Biochemist: The target is a DUF5348 domain-containing protein, with this sequence: MVNIYRGTLVLNELGRYEIDGTSIYFTSGDQIEYLVNKVWKISRVEHNGEDYYLVADPGLKMLGLTARARI

The starting minibinder is: QRFADIDPDRLSEDERRALDRALYDAYRQNKRRLRRGARRNPELAALLDRIRAFLRLPDHGGYTREQLEQFDEALAMIQ

Every structure and effect discussed here comes from a computer prediction, not a measurement.

What happens with the binder swap L57S?

Structural biologist: L57 sits in a loop and has no consistent contact with the target. The design ranks about the same, so the starting sequence remains the parent, the best design so far. Serine only grazes the target's Y52, which suggests that neither side chain contributes much.

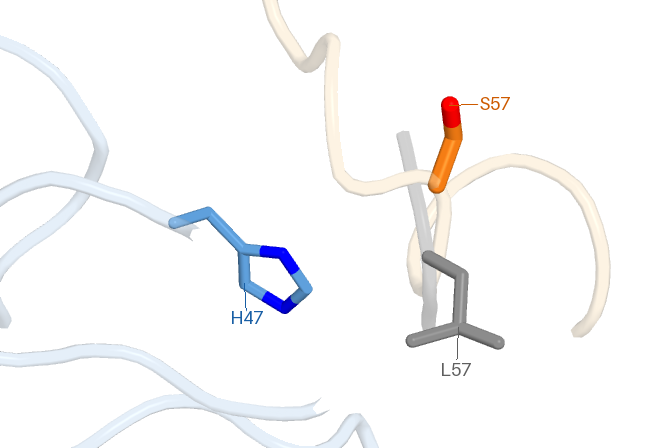
L57S is shown near the target's H47, with the old side chain gray, the new one orange and the target blue. Only one of the repeated predictions is pictured each time, with dashes for its possible hydrogen bonds; some don't hold up in repeat predictions, and the text doesn't count them.

Biochemist: What about D20E together with Y24Q?

Structural biologist: Both are in the binder's first helix. D20 forms a salt bridge with the target's R16, while Y24 hydrogen-bonds to its N12 and rests against its L14, R16 and Y25. The pair is computed to be favorable, and this design becomes the parent. E20 keeps the bridge and adds a hydrogen bond to the target's T27, while Q24 retains only the packing against R16 and Y25. Elsewhere, binder R21, Y27 and R56 gain contacts with target Y25, E13 and R16, respectively. Glutamate's longer reach may help, but either swap could be responsible.

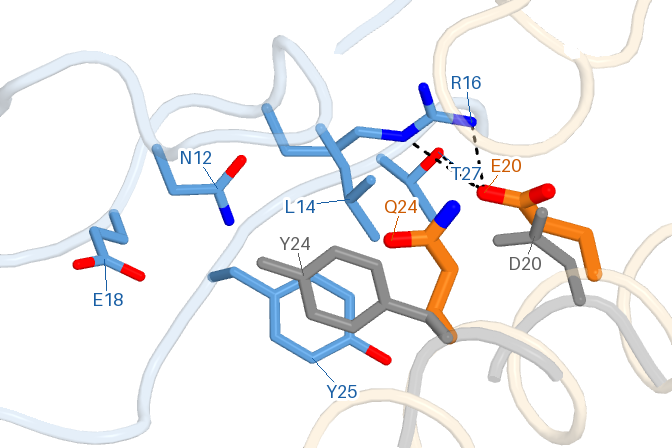
D20E and Y24Q are shown with target residues including N12, R16, Y25 and T27.

Biochemist: How do L55V and R56F fare?

Structural biologist: In the second helix, L55 and R56 both lie against the target's L14 and hydrogen-bond through their backbones to its R16. R56 also bonds to the target's backbone at E13. The design ranks far worse and is dropped. It has no reliable placement on the target, so its contacts can't be read, though disturbed packing around L14 is a plausible cause.

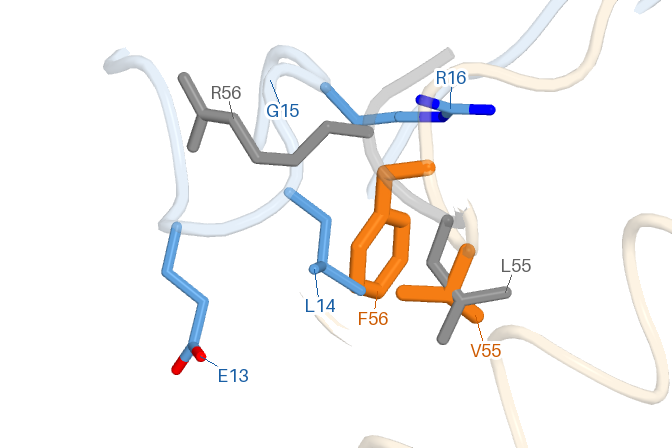
L55V and R56F are overlaid on the parent's pose beside the target's E13, L14, G15 and R16.

Biochemist: And R17K with R21N, in the first helix?

Structural biologist: R17 bonds to the target's backbone at S28 and pairs with its E46. R21 packs against and hydrogen-bonds to the target's Y25, and forms a salt bridge with its D30. The calculation disfavors these swaps, so the parent stays. K17 keeps the S28 bond and switches its bridge to D30, while N21 makes just a backbone hydrogen bond to Y25. Lost packing on that ring may be part of the cost.

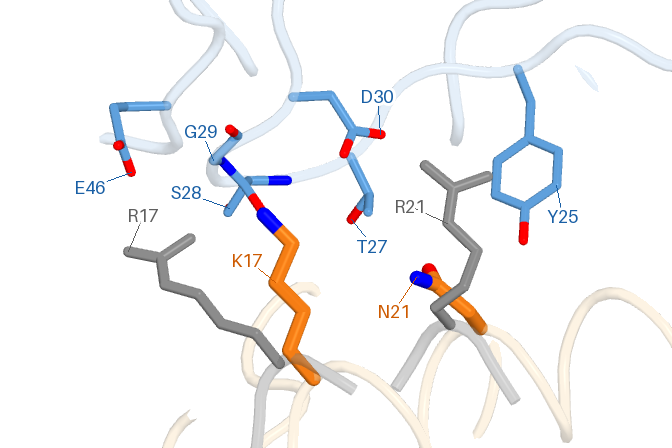
R17K and R21N appear with target residues including Y25, S28, D30 and E46.

Biochemist: What comes of E20R plus R21M?

Structural biologist: E20 engages the target's R16 and T27, and R21 its Y25 and D30. The combination is predicted to destabilize the complex greatly and isn't kept. R20 merely brushes Y25 and T27, M21 has packing and a backbone bond with Y25, and the binder's R56 loses its backbone bond to R16. Both salt bridges are gone, and placing a positive charge near R16 probably adds repulsion.

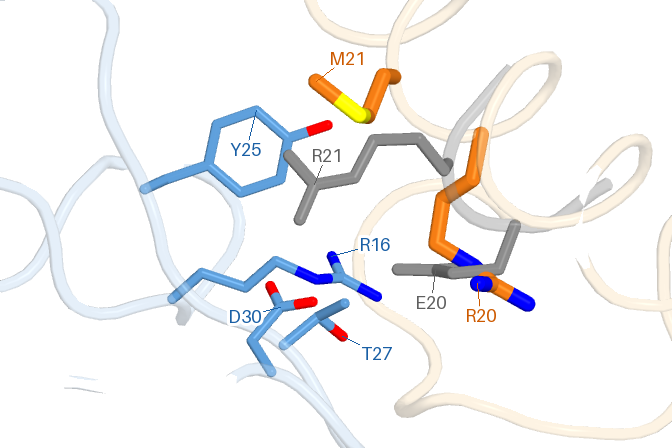
E20R and R21M are drawn with the target's R16, Y25, T27 and D30.

Biochemist: Suppose the swaps are R21H and D59G?

Structural biologist: R21 has those contacts with the target's Y25 and D30, and D59, in the loop, hardly reaches its R16. This design ranks better and takes over as the parent. H21 hydrogen-bonds to Y25 and D30, adds a backbone bond to Y25, and packs against both Y25 and the target's T27. The binder's D25 also settles against Y25, while G59 stays marginal. A compact, polar ring seems to suit this spot, although the glycine could contribute too.

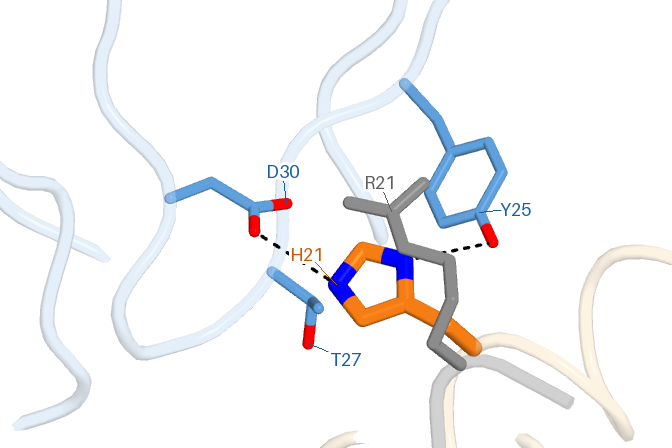
R21H is shown among the target's Y25, T27 and D30.

Biochemist: What does H60D do by itself?

Structural biologist: H60 is a loop residue that skims the target's S28 and H47. The swap is predicted to stabilize the complex, so it joins the parent. D60 makes no lasting contact with the target, which leaves the gain unexplained.

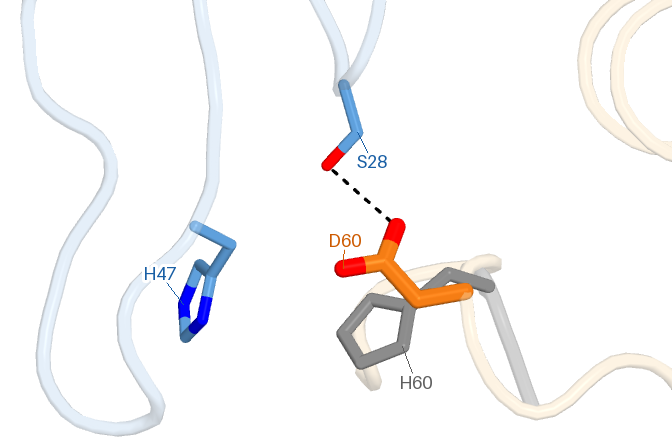
H60D appears with the target's S28 and H47.

Biochemist: How about H21Y and R35S?

Structural biologist: H21 sits among the target's Y25, T27 and D30, and R35, further along the first helix, forms a salt bridge with its E13. The result is a poorer predicted binder, and the parent stands. Y21 keeps the packing and the D30 bond but loses the hydrogen bonds to Y25, and S35 lets go of E13. Either loss could matter, and new contacts from the binder's R17 to the target's S28 and D30 apparently don't compensate.

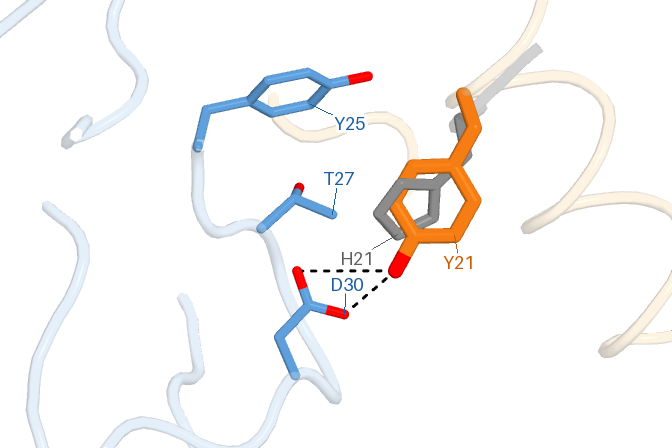
H21Y is drawn beside the target's Y25, T27 and D30.

Biochemist: And H21N alone?

Structural biologist: Histidine supplies hydrogen bonds to the target's Y25 and D30, plus packing against its Y25 and T27. The replacement is computed to be strongly unfavorable and is discarded. Asparagine still hydrogen-bonds to Y25, but the packing and the D30 bond disappear. This isolates position 21, and suggests that bonding to Y25 is not enough without the ring's other contacts.

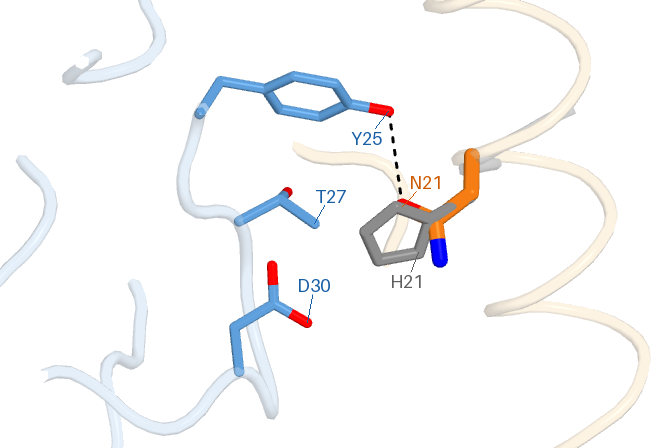
H21N is shown with the target's Y25, T27 and D30.

Biochemist: What is predicted for Q24M with R28N?

Structural biologist: In the first helix, Q24 leans on the target's R16 and Y25, while R28 forms a salt bridge with its E18 and touches its S23. The calculation is roughly indifferent, so the parent is unchanged. M24 extends the packing to the target's L14, whereas N28 loses the bridge and scarcely meets S23 and Y25. A gain may offset a loss, or both effects may be small.

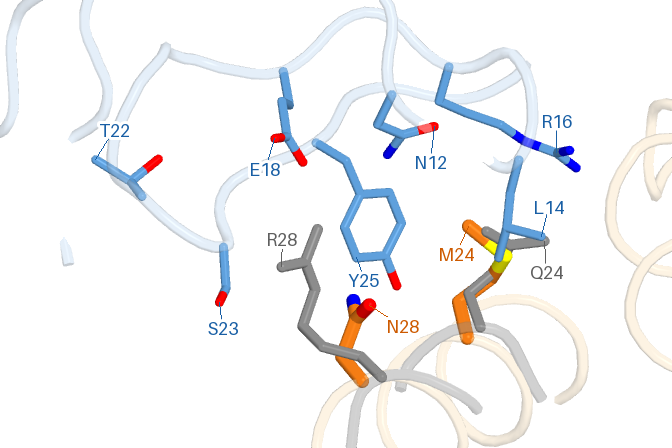
Q24M and R28N appear with target residues including L14, R16, E18, S23 and Y25.

Biochemist: What about R28D?

Structural biologist: The parent's R28 still contacts the target's E18 and S23. This design ranks far worse and is set aside. D28 only brushes the target's Y25. The binder's Q24 gains a hydrogen bond to target R16, while binder R56 loses its backbone bond there. Since asparagine is tolerated, at least alongside Q24M, repulsion from the acidic E18 may matter more than the missing bridge.

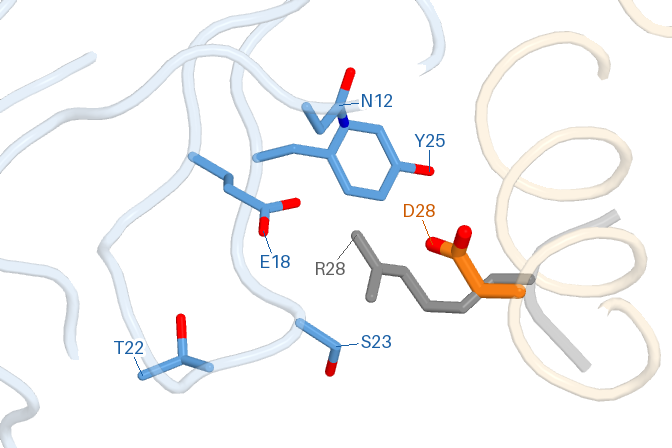
R28D is drawn with the target's N12, E18, T22, S23 and Y25.

Biochemist: Back in the loop, how does L57A do?

Structural biologist: In the current parent, L57 hydrogen-bonds through its backbone to the target's R16. The swap is computed to be about neutral and isn't adopted. Alanine makes the same bond, so the leucine side chain appears dispensable.

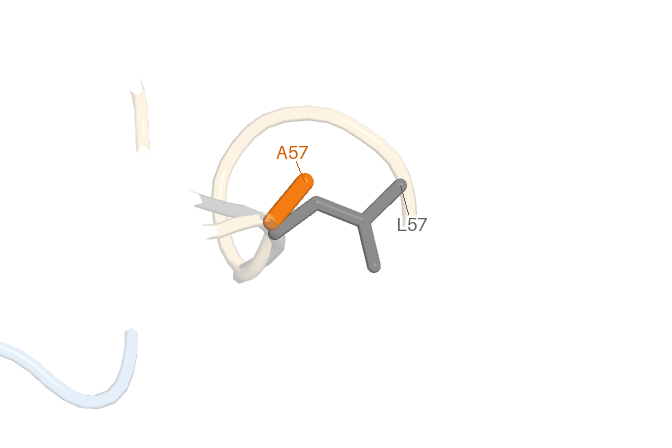
L57A is shown with no target residue near enough to draw.

Biochemist: And if R35K accompanies L57A?

Structural biologist: R35 pairs with the target's E13, and L57 has that backbone bond to its R16. The design ranks about level with the parent, which stays. Both interactions survive, presumably because lysine keeps the positive charge and alanine offers the same backbone.

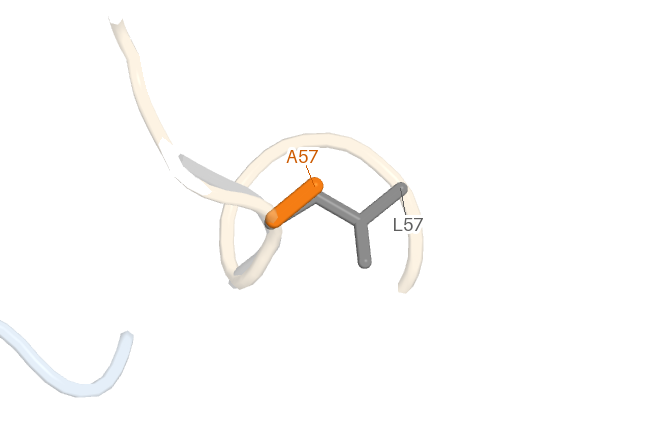
The L57A swap of this pair is shown, with no target residue within drawing range.

Biochemist: What happens with L55V and P58Y?

Structural biologist: L55 contacts the target's L14 and R16, and P58, in the loop, rests on its H47. The pair is heavily disfavored by the calculation and goes no further. The binder's position is too uncertain to assign contacts. Valine is shorter than leucine and less suited to helices, and removing proline may loosen the loop, but the effects can't be separated.

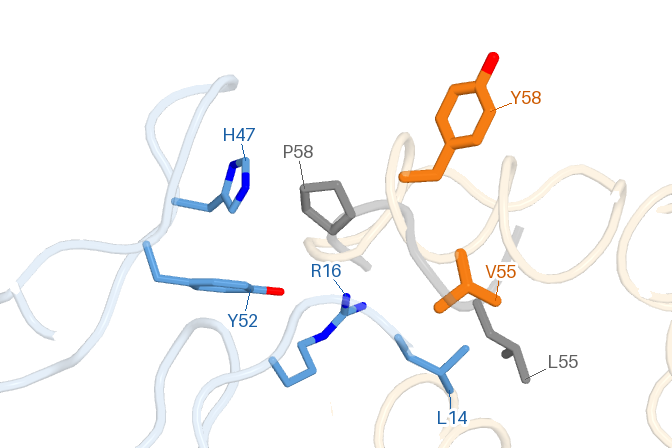
L55V and P58Y appear with the target's L14, R16, H47 and Y52.

Biochemist: How does H21M with R56W compare?

Structural biologist: H21 engages the target's Y25, T27 and D30, and R56 its E13, L14 and R16. This is a far poorer predicted binder, so neither swap is kept. No dependable pose emerges. Changing two well-connected residues may disrupt both patches, though I can't apportion the blame.

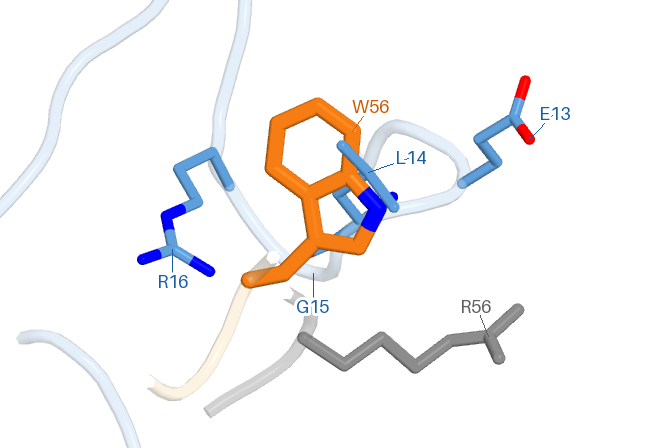
R56W is overlaid on the parent's pose beside the target's E13, L14, G15 and R16.

Biochemist: What about L55F on its own?

Structural biologist: L55 nestles against the target's L14, with its backbone bonded to the target's R16. The swap is predicted to destabilize the complex severely, and leucine stays. The new contacts can't be modelled with confidence, but here position 55 alone is responsible. Phenylalanine is also hydrophobic, so size and shape probably matter.

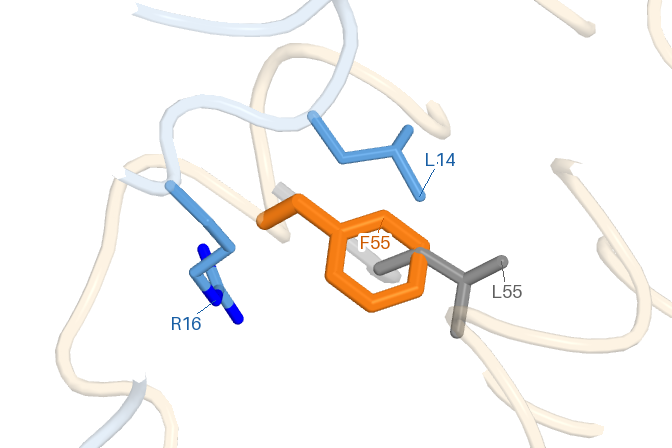
L55F is drawn next to the target's L14 and R16.

Biochemist: And R28F combined with L55D?

Structural biologist: R28 meets the target's E18 and S23, and L55 its L14 and R16. Together the swaps are computed to be highly unfavorable and are rejected. The prediction settles on no trustworthy arrangement. Phenylalanine cannot form a salt bridge, and aspartate puts a charge where leucine makes a nonpolar contact, so either could hurt.

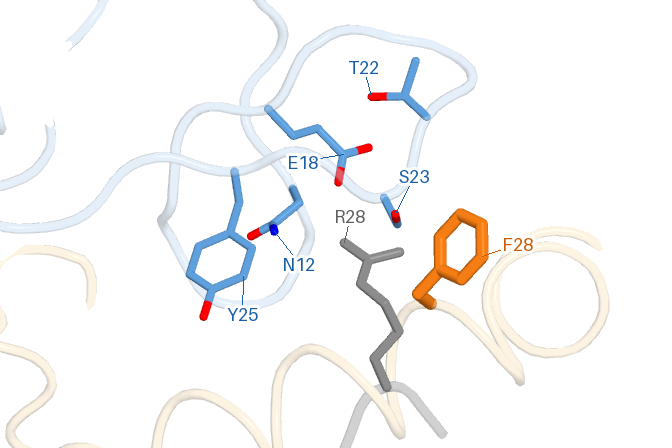
R28F is shown with the target's N12, E18, T22, S23 and Y25.

Biochemist: What do E20D and H21R do?

Structural biologist: They restore two starting residues. E20 bridges to the target's R16 and both bonds to and packs against its T27, while H21 contacts its Y25, T27 and D30. The design ranks worse, leaving the parent in place. D20 keeps the bridge and hydrogen bond, and R21 contacts Y25 and pairs with D30, but neither packs against T27. That loss may explain the drop, despite new packing by binder R17 and D60 on target S28.

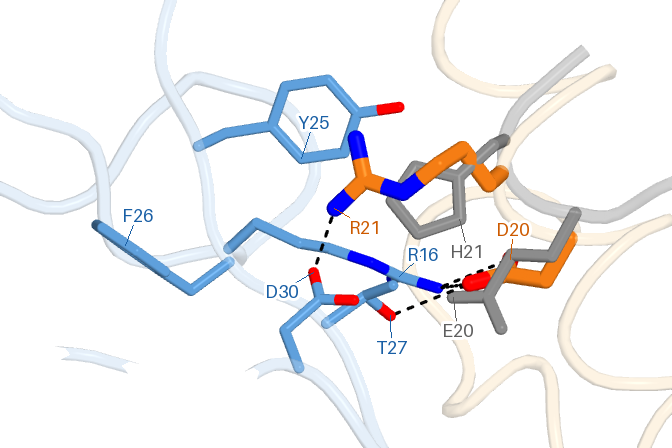
E20D and H21R appear with the target's R16, Y25, F26, T27 and D30.

Biochemist: Which design is best overall?

Structural biologist: The one carrying D20E, R21H, Y24Q, D59G and H60D, a far better predicted binder than the start, with a confidently modelled interface. Its sequence is: QRFADIDPDRLSEDERRALEHALQDAYRQNKRRLRRGARRNPELAALLDRIRAFLRLPGDGGYTREQLEQFDEALAMIQ

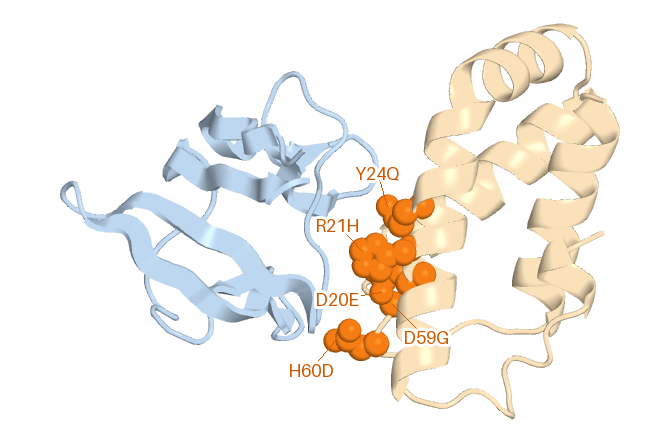
The whole final complex has the target in pale blue, the binder in pale orange and the side chains that differ from the start as orange spheres.

Biochemist: So what does this target want from a binder?

Structural biologist: Along the first helix, the predictions favor glutamate at 20 to reach the target's R16 and T27, and histidine at 21 to combine packing and hydrogen bonds among its Y25, T27 and D30. Glutamine at 24 covers the target's R16 and Y25, and methionine is tolerated there alongside R28N. Positive side chains face the target's acids: binder R28 meets E18, and binder K31 and R35 meet E13, with lysine also serving at 35.

Around the target's L14, the favored design places Y27, L55 and R56, although R56 is never changed alone. The binder's backbone from 55 to 57 holds the target's R16, and P58 rests on its H47. Position 57 accepts small side chains, and aspartate is preferred to histidine at 60 for no evident reason.

The predictions argue most directly against asparagine at 21, aspartate at 28 and phenylalanine at 55. On the evidence of paired swaps, they also discourage arginine at 20, valine or aspartate at 55, and aromatic residues at 56.